Engineer: Our target is an Actinomycetota protein containing an RNA polymerase sigma factor 70 region 4 type 2 domain, and our binder is a nanobody.

Target: MDRAELTESVEFERFLATAEPRLRTALTAAYGPIDGRAAAVDALSWAWENWSRLSEMSNPIGYLFRVGQTSARRQHAKAFPLDVDLRVAADIRPWLDLDLARSLGELSEQQRLVVLLVHAFGWTVRETAEALELAPSTVQTHAERAIARLRQSLEGCDAHDR

Starting nanobody: QVKLQESGGGLVQPGGSLRLSCASSVPISSFNNMGWYRQAPGKQRELVAGIIWGRLTKYADSVKGRFTISRDDAKNTVFLQMNSLTTEDTAVYYCNAPVFVNGEYQSYWGQGTQVTVSS

Backbone model:
């Protein structure tokens, strides 16, 4: 392994350390603990094989989400029910209860992914836009509409301090 | 490391009010989620009130209409206003901030403040 290959290997390992948990969490939220984790492995395998190209991208995590999504869809993975698998997969259990999980399940799939990526998992609007192939303004609109729908759905829990 | 510090607990008569404060060592705008748990002797810790993703509020059924969670970014503090207290509200109240960073949750807790409702 020459000096350039050693440098790329160190850069990839550094990228992997931050990207793997982000990607695994996001794809698991989208496709469940089995299919989502398999999709994340496939995306990271692609990233290893294509590191020189990926490292030049402005939004590598968003692109890797799309790679994983393509892999999951080839296996006919379904968006999983939110009330159980999301709690396990996203490790947001400290605050996720049945009411919030049900409210998330009432969103459209795209609104649910947007609100989870942006608000629960801390993805930027730009990263989310790349991942979902949306304009950044559309991501913002989806996030705001998802929040409004969740607030309305939870109204029985917080009716008087608005 | 992030430090949360509660204050405002104490002894109060039934029907009384208290305001709990949770001060943060870092800007609370850094937290999407902040809230209050309580634990009475012999019981499991339960969520009392939470601000979720900076935008949504949730209350335990037993405190709805009586308790109000709020945040003040300028004071770097989260508050719990507790009105119409009953003896069943007697507990240690904990401030909590679960933070999701790099695919991993870290949950920060205060030391707790005792609230005692007694005639």
């Amino acid at each position: 392994m020459d000096r350039a290959e050693l440098t790329e290997s160190v850069e990839f390992e550094r990228f992997l350390a931050t990207a793997e948990p982000r990607l695994r969490t996001a794809l698991t939220a989208a496709y469940g603990p089995i299919d989502g984790r398999a999709a994340a492995v496939d995306a990271l395998s692609w990233a290893w094989e294509n590191w020189s190209r990926l490292s030049e991208m402005s939004n590598p995590i968003g692109y890797l989400f799309r790679v994983g999504q393509t892999s999951a869809r080839r296996q006919h993975a379904k968006a999983f029910p939110l009330d159980v698998d999301l709690r396990v997969a996203a490790d947001i259990r400290p605050w996720l209860d049945l009411d919030l999980a049900r409210s998330l399940g009432e969103l459209s799939e795209q609104q649910r992914l947007v609100v989870l990526l942006v608000h629960a998992f801390g993805w930027t609007v730009r990263e989310t836009a790349e991942a979902l192939e949306l304009a950044p303004s559309t991501v913002q609109t989806h996030a705001e509409r998802a929040i409004a729908r969740l607030r309305q759905s939870l109204e029985g829990c917080d009716a008087h301090d608005r | 490391q992030v430090k949360l510090q509660e204050s405002g607990g104490g002894l109060v008569q039934p029907g009384g009010s208290l305001r709990l404060s949770c001060a943060s060592s870092v800007p609370i705008s850094s937290f999407n989620n902040m809230g209050w748990y309580r634990q009475a002797p012999g019981k499991q810790r339960e969520l009392v009130a939470g601000i979720i993703w900076g935008r949504l509020t949730k209350y335990a059924d037993s405190v709805k209409g009586r308790f109000t969670i709020s945040r003040d970014d300028a004071k770097n503090t989260v508050f719990l206003q507790m009105n119409s207290l009953t003896t069943e509200d007697t507990a240690v109240y904990y401030c909590n901030a679960p933070v999701f960073v790099n695919g991993e949750y870290q949950s920060y807790w205060g030391q707790g403040t005792q609230v005692t409702v007694s005639s």

Where does it sit?

Analyst: Against several target helices and a loop carrying Pro94 and Trp95, mainly through CDR2 and CDR3. Numbering runs sequentially along each chain. All structures and changes in binding here are predictions, not measurements. Each mutant is compared with the baseline, the best design so far.

Engineer: Does G35K, in CDR1, cost us any binding?

Analyst: No, predicted binding holds. Gly35 grazes target Trp95, while lysine grazes target Pro94. The binder shifts, trading some contacts for others, and the baseline stays.

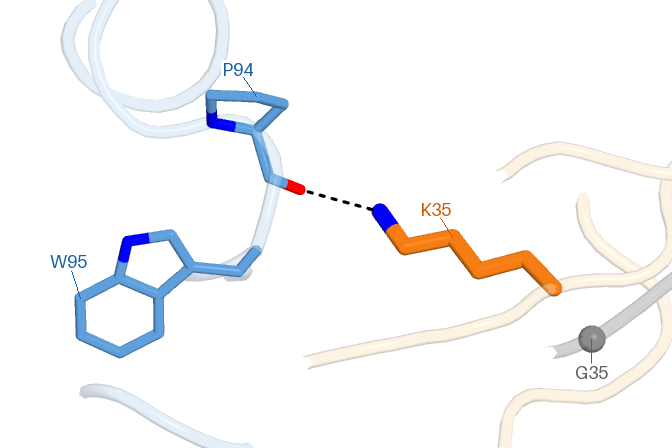
G35K near target Pro94 and Trp95, with the old side chain gray, the new one orange and target residues blue. Each close-up shows one of several predicted models, with close polar atoms joined by dashes; a bond that most other predictions lack is treated as absent in the text.

Engineer: Does L56D, in CDR2, leave affinity intact?

Analyst: No, predicted affinity drops sharply. Leu56 rests against target Ile147, Leu150 and Arg151, but the mutant has no reliable pose. Burying a charge in that largely greasy patch is probably costly.

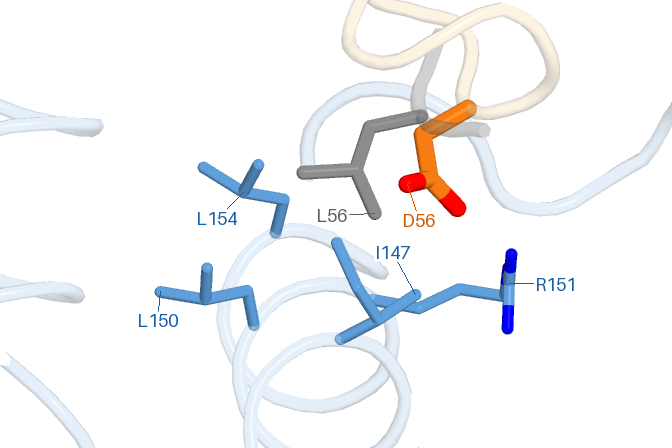
L56D overlaid on the baseline pose, near target Ile147, Leu150 and Arg151.

Engineer: Does L56F/T57Q/N96S compromise recognition?

Analyst: Yes, predicted recognition suffers. Phe56 keeps leucine's partners and adds target Leu154, position 57 makes no steady contact either way, and Ser96 loses a faint touch on target Trp95. The binder shifts, breaking salt bridges from its Arg55 and Lys58 to target Glu144 and Asp99. The ring's bulk may be responsible, but no replacement is isolated.

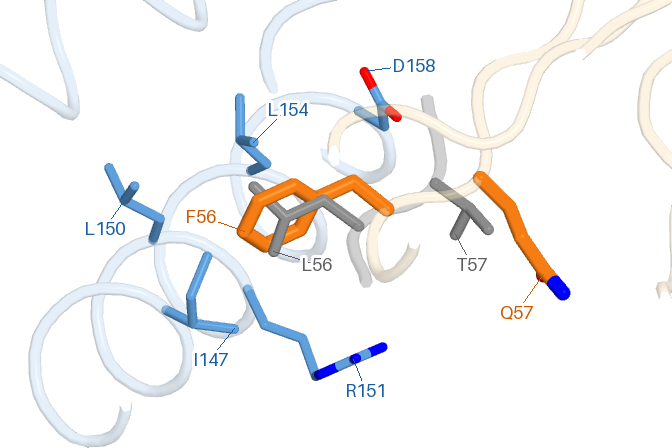
L56F and T57Q near target Ile147, Leu150 and Leu154.

Engineer: How does W53Q/K58N/F100L alter the interaction?

Analyst: It is greatly diminished in the prediction, with no dependable pose. In the baseline, Trp53 lies against target Val115, Leu116, His119, Ala120 and Leu150. Lys58 pairs with target Asp97 and Asp99, and Phe100 meets target Thr25 and Phe121. Losing two aromatic rings plausibly hurts, though the three effects cannot be separated.

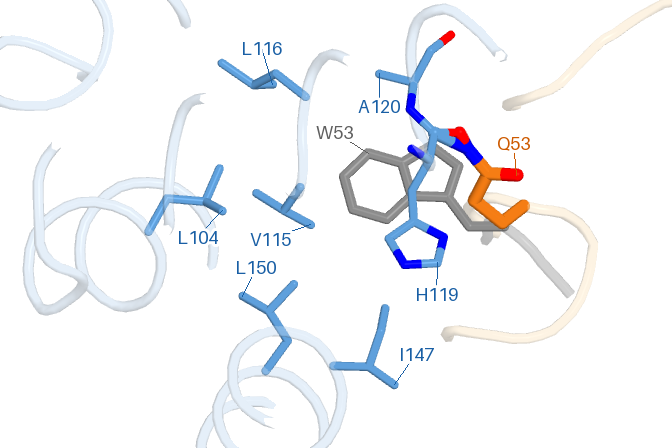
W53Q near target Val115, Leu116, His119, Ala120 and Leu150.

Engineer: Would N102G, in CDR3, be a step backward?

Analyst: No, the prediction stands still. Asn102 only brushes target Thr18, Pro21 and Arg22, and glycine just Pro21, so the side chain seems dispensable. The baseline stays.

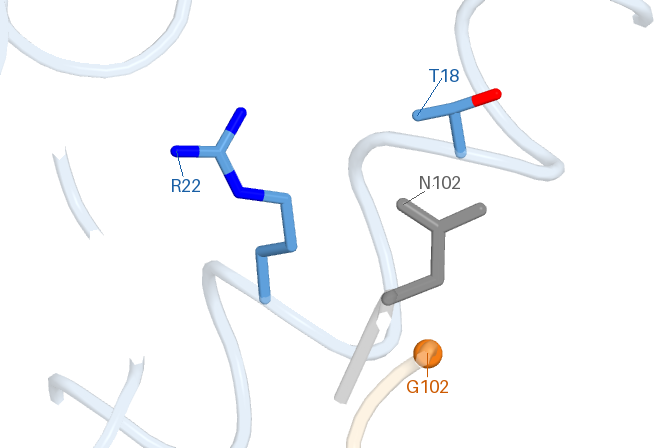
N102G near target Thr18 and Arg22.

Engineer: Does G35N/R55A cost us anything?

Analyst: Yes, binding is predicted to fall. Asn35 has no steady partner. Arg55 offers a salt bridge to target Glu144, packing on Ile147 and a backbone hydrogen bond to Arg151, whereas alanine hardly reaches the last two. The pose also shifts. Shortening residue 55 is the likelier cause, though it is not isolated.

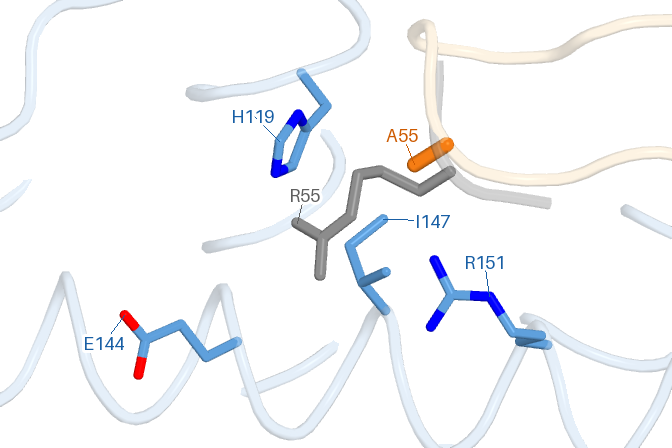
R55A near target Glu144, Ile147 and Arg151.

Engineer: Does L56N/P98A/N102L leave affinity intact?

Analyst: No, computed affinity falls steeply, and no pose is trustworthy. The mutant puts a polar group in place of Leu56, trims Pro98, which lies against target Pro94 and Trp95, and alters peripheral Asn102. Lost hydrophobic packing is a plausible explanation.

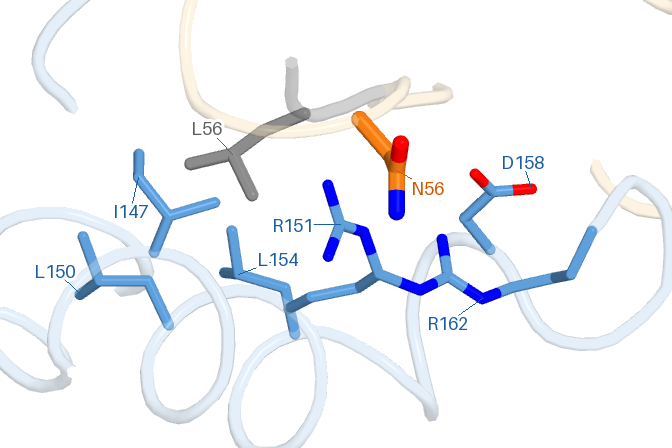
L56N overlaid on the baseline pose, near target Ile147, Leu150 and Arg151.

Engineer: Does N102Q compromise recognition?

Analyst: No, predicted recognition is unaffected. The longer amide only skims target Pro21 and finds no new partner, so the baseline stays.

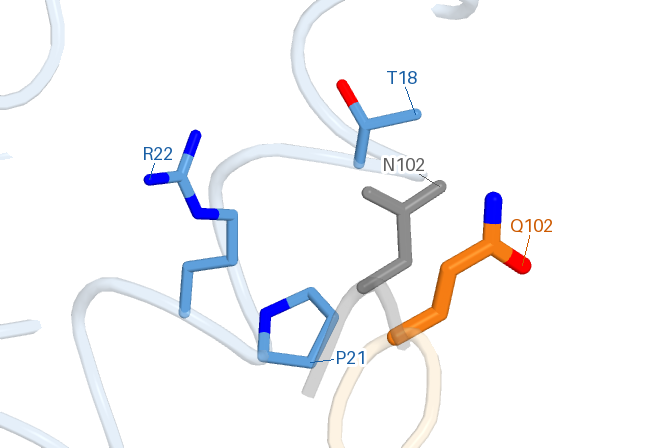
N102Q near target Thr18, Pro21 and Arg22.

Engineer: What does N33K/R55Y/L56Q do to the interaction?

Analyst: It is predicted to weaken severely, leaving no credible pose. Asn33 ordinarily rests on target Trp95, and Arg55 and Leu56 on the helix bearing target Ile147. Any replacement could contribute, but a polar residue at 56 again accompanies a large loss.

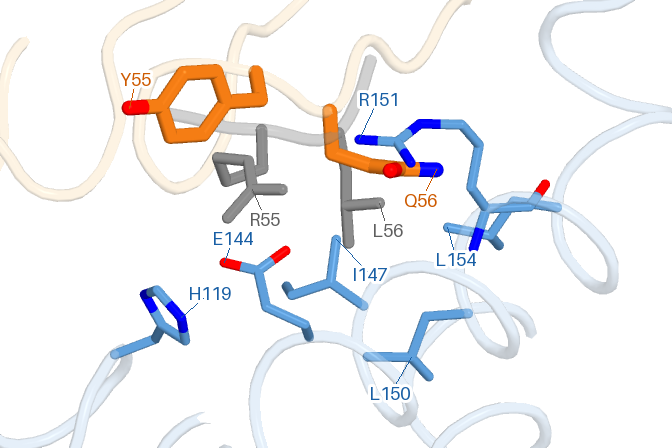
R55Y and L56Q overlaid on the baseline pose, near target Glu144, Ile147 and Arg151.

Engineer: Would N102D set the binder back?

Analyst: No, modelled binding barely moves. Aspartate just brushes target Pro21 and forms no salt bridge with nearby target Arg22. The baseline is unchanged.

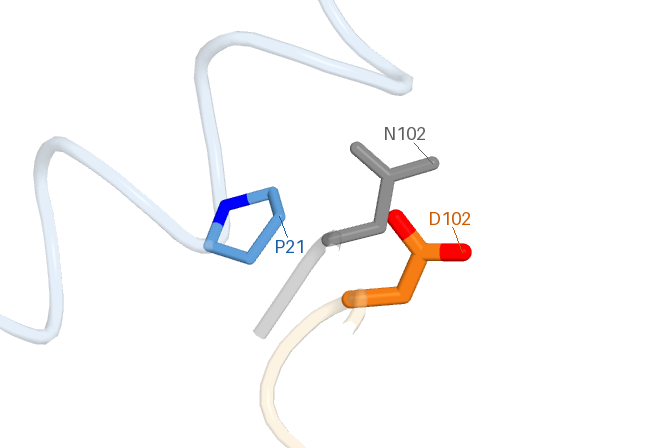
N102D near target Pro21, with the old binder overlaid on the new pose.

Engineer: Does L56I cost us binding?

Analyst: No, it holds in the prediction. Isoleucine keeps leucine's contacts with target Ile147, Leu150 and Arg151, suggesting that a similar-sized hydrophobe suffices. As the pose shifts, binder Asn32 gains a hydrogen bond to target His119, while binder Lys58 loses its salt bridge to target Asp99. Leucine stays.

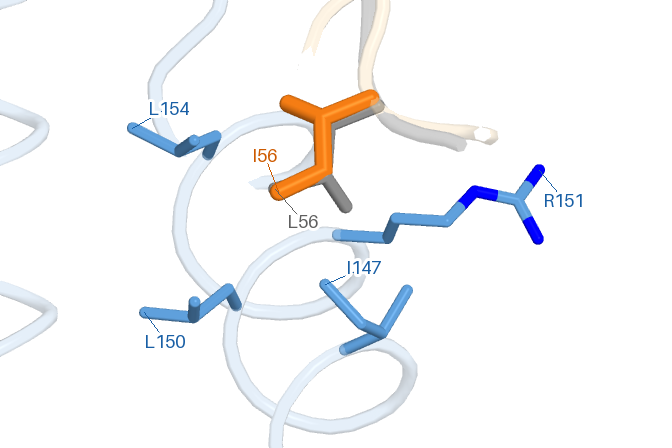
L56I near target Ile147, Leu150 and Arg151.

Engineer: Does I51T, in CDR2, preserve affinity?

Analyst: Yes, predicted affinity is intact. Ile51 scarcely meets target Trp95 and threonine has no steady contact, so little seems at stake. It is not carried forward.

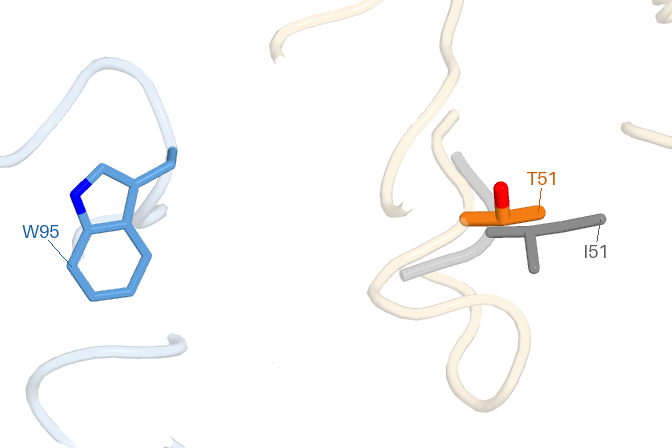
I51T near target Trp95.

Engineer: Does M34Y/N102E compromise recognition?

Analyst: No, computed recognition is about the same. Tyr34 grazes target Trp95 as methionine does, and Glu102 has no steady partner. Binder Arg55 loses its salt bridge and binder Phe100 its packing, so the contacts do not explain the level result. The baseline stays.

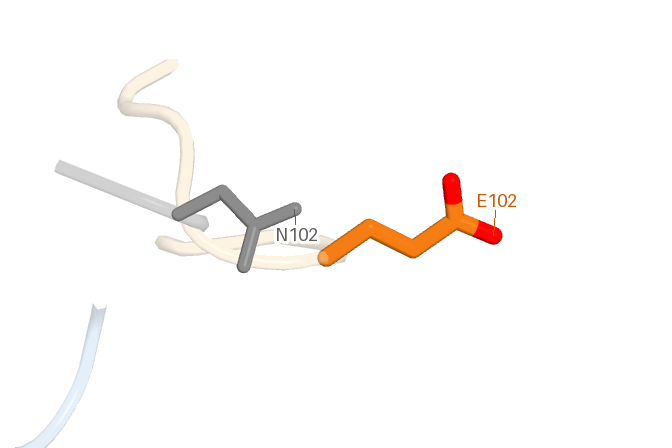
N102E with the old binder overlaid on the new pose and no target residue close enough to draw.

Engineer: How does R55L/P98L alter the interaction?

Analyst: It is predicted to be enhanced. Leu55 gives up the salt bridge to target Glu144 but keeps the Ile147 packing and the backbone bond to Arg151, without placing a positive charge beside that arginine. Leu98 rests on target Ile92 and Trp95, where proline meets Pro94 and Trp95, and the pose shifts. Relieved repulsion or better packing could each explain the gain. Both replacements enter the baseline.

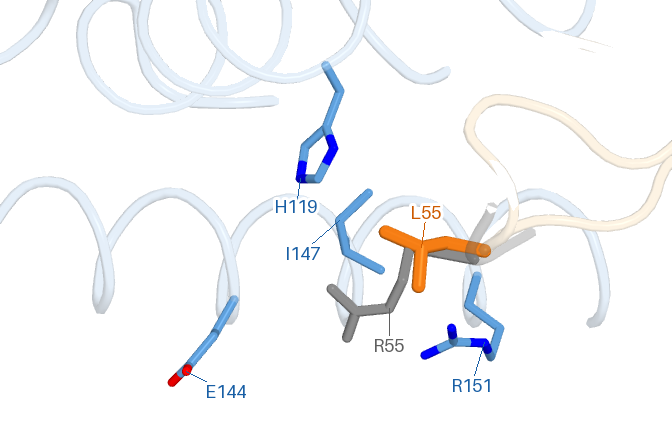
R55L near target Glu144, Ile147 and Arg151.

Engineer: Would S107A, in CDR3, be a step backward?

Analyst: Yes, predicted binding worsens. Ser107 hydrogen-bonds to target Asp91 in this baseline, while alanine makes no steady contact, and binder Tyr37 stops packing on target Pro94. The missing hydroxyl probably matters, so serine stays.

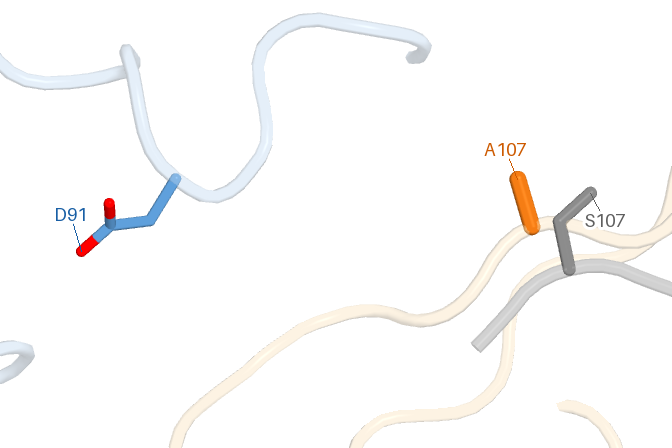
S107A near target Asp91.

Engineer: Does I51R/I52Y/N102G cost us anything?

Analyst: No, it is predicted to gain binding. Arg51 has no steady contact, and Gly102 only skims target Pro21. Ile52 rests on target Trp95, whereas Tyr52 hydrogen-bonds to target Asp97 and packs against it, Leu100 and Leu154. The binder shifts, bringing its Trp53 onto target Leu100 but its Asn33 off Trp95. Tyrosine, with a greasy ring and polar tip, is the likeliest contributor, though it is not isolated. All three join the baseline.

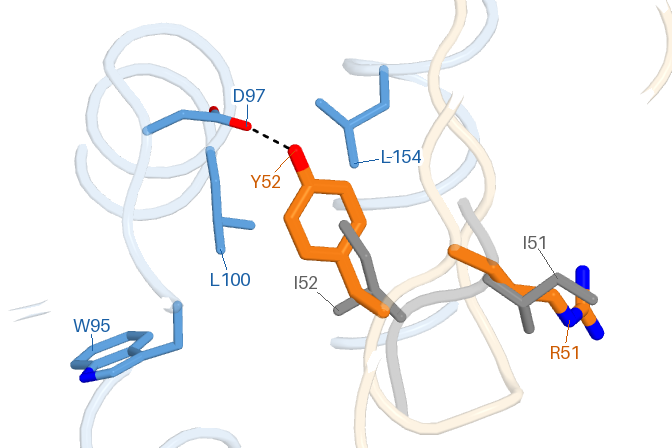
I52Y and I51R near target Trp95, Asp97, Leu100 and Leu154.

Engineer: Does K58N, in CDR2, leave affinity intact?

Analyst: Predicted affinity actually increases. Lys58 forms a salt bridge with target Asp99 and packs against it and Leu154. Asparagine keeps that packing and hydrogen-bonds to Asp99 instead. The shorter amide may be cheaper to hold in place and partly bury. It is carried forward.

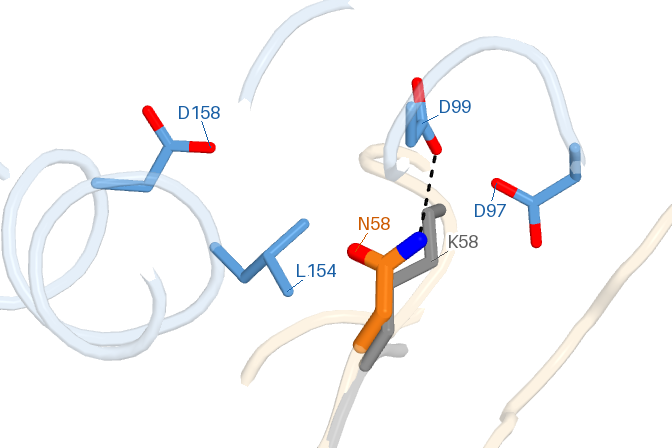
K58N near target Asp97, Asp99 and Leu154.

Engineer: Which design comes out best overall?

Analyst: The one carrying I51R/I52Y/R55L/K58N/P98L/N102G. It is predicted to bind far better than the start, with a confidently modelled interface.

Final nanobody: QVKLQESGGGLVQPGGSLRLSCASSVPISSFNNMGWYRQAPGKQRELVAGRYWGLLTNYADSVKGRFTISRDDAKNTVFLQMNSLTTEDTAVYYCNALVFVGGEYQSYWGQGTQVTVSS

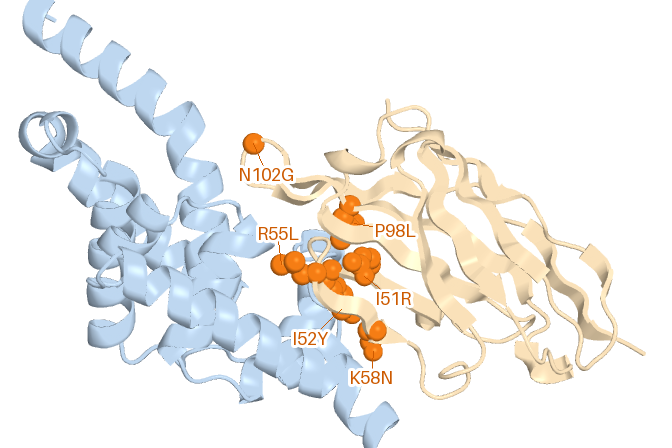
The final complex, with the target pale blue, the binder pale orange and side chains that differ from the start as orange spheres.

Engineer: So what does this target want from a binder?

Analyst: The predictions favor a largely hydrophobic CDR2. Binder Trp53, Leu55 and Leu56 together cover target Leu100, His119, Ala120, Ile147, Leu150 and Leu154, with leucine or isoleucine suiting position 56. Alongside them, binder Tyr52 and Asn58 offer neutral hydrogen-bonding groups to target Asp97 and Asp99.

In CDR3, binder Leu98, Phe100 and Tyr105 supply nonpolar surface for target Pro94, Trp95 and Phe121, while binder Glu104 pairs with target Arg24. Binder position 102 tolerates glycine, glutamine and acidic residues.

The predictions argue against charged or polar residues at binder position 56 and against removing the Ser107 hydroxyl. Less certainly, since these changes come in combinations, they disfavor alanine at 55 and giving up the rings at 53 and 100 together.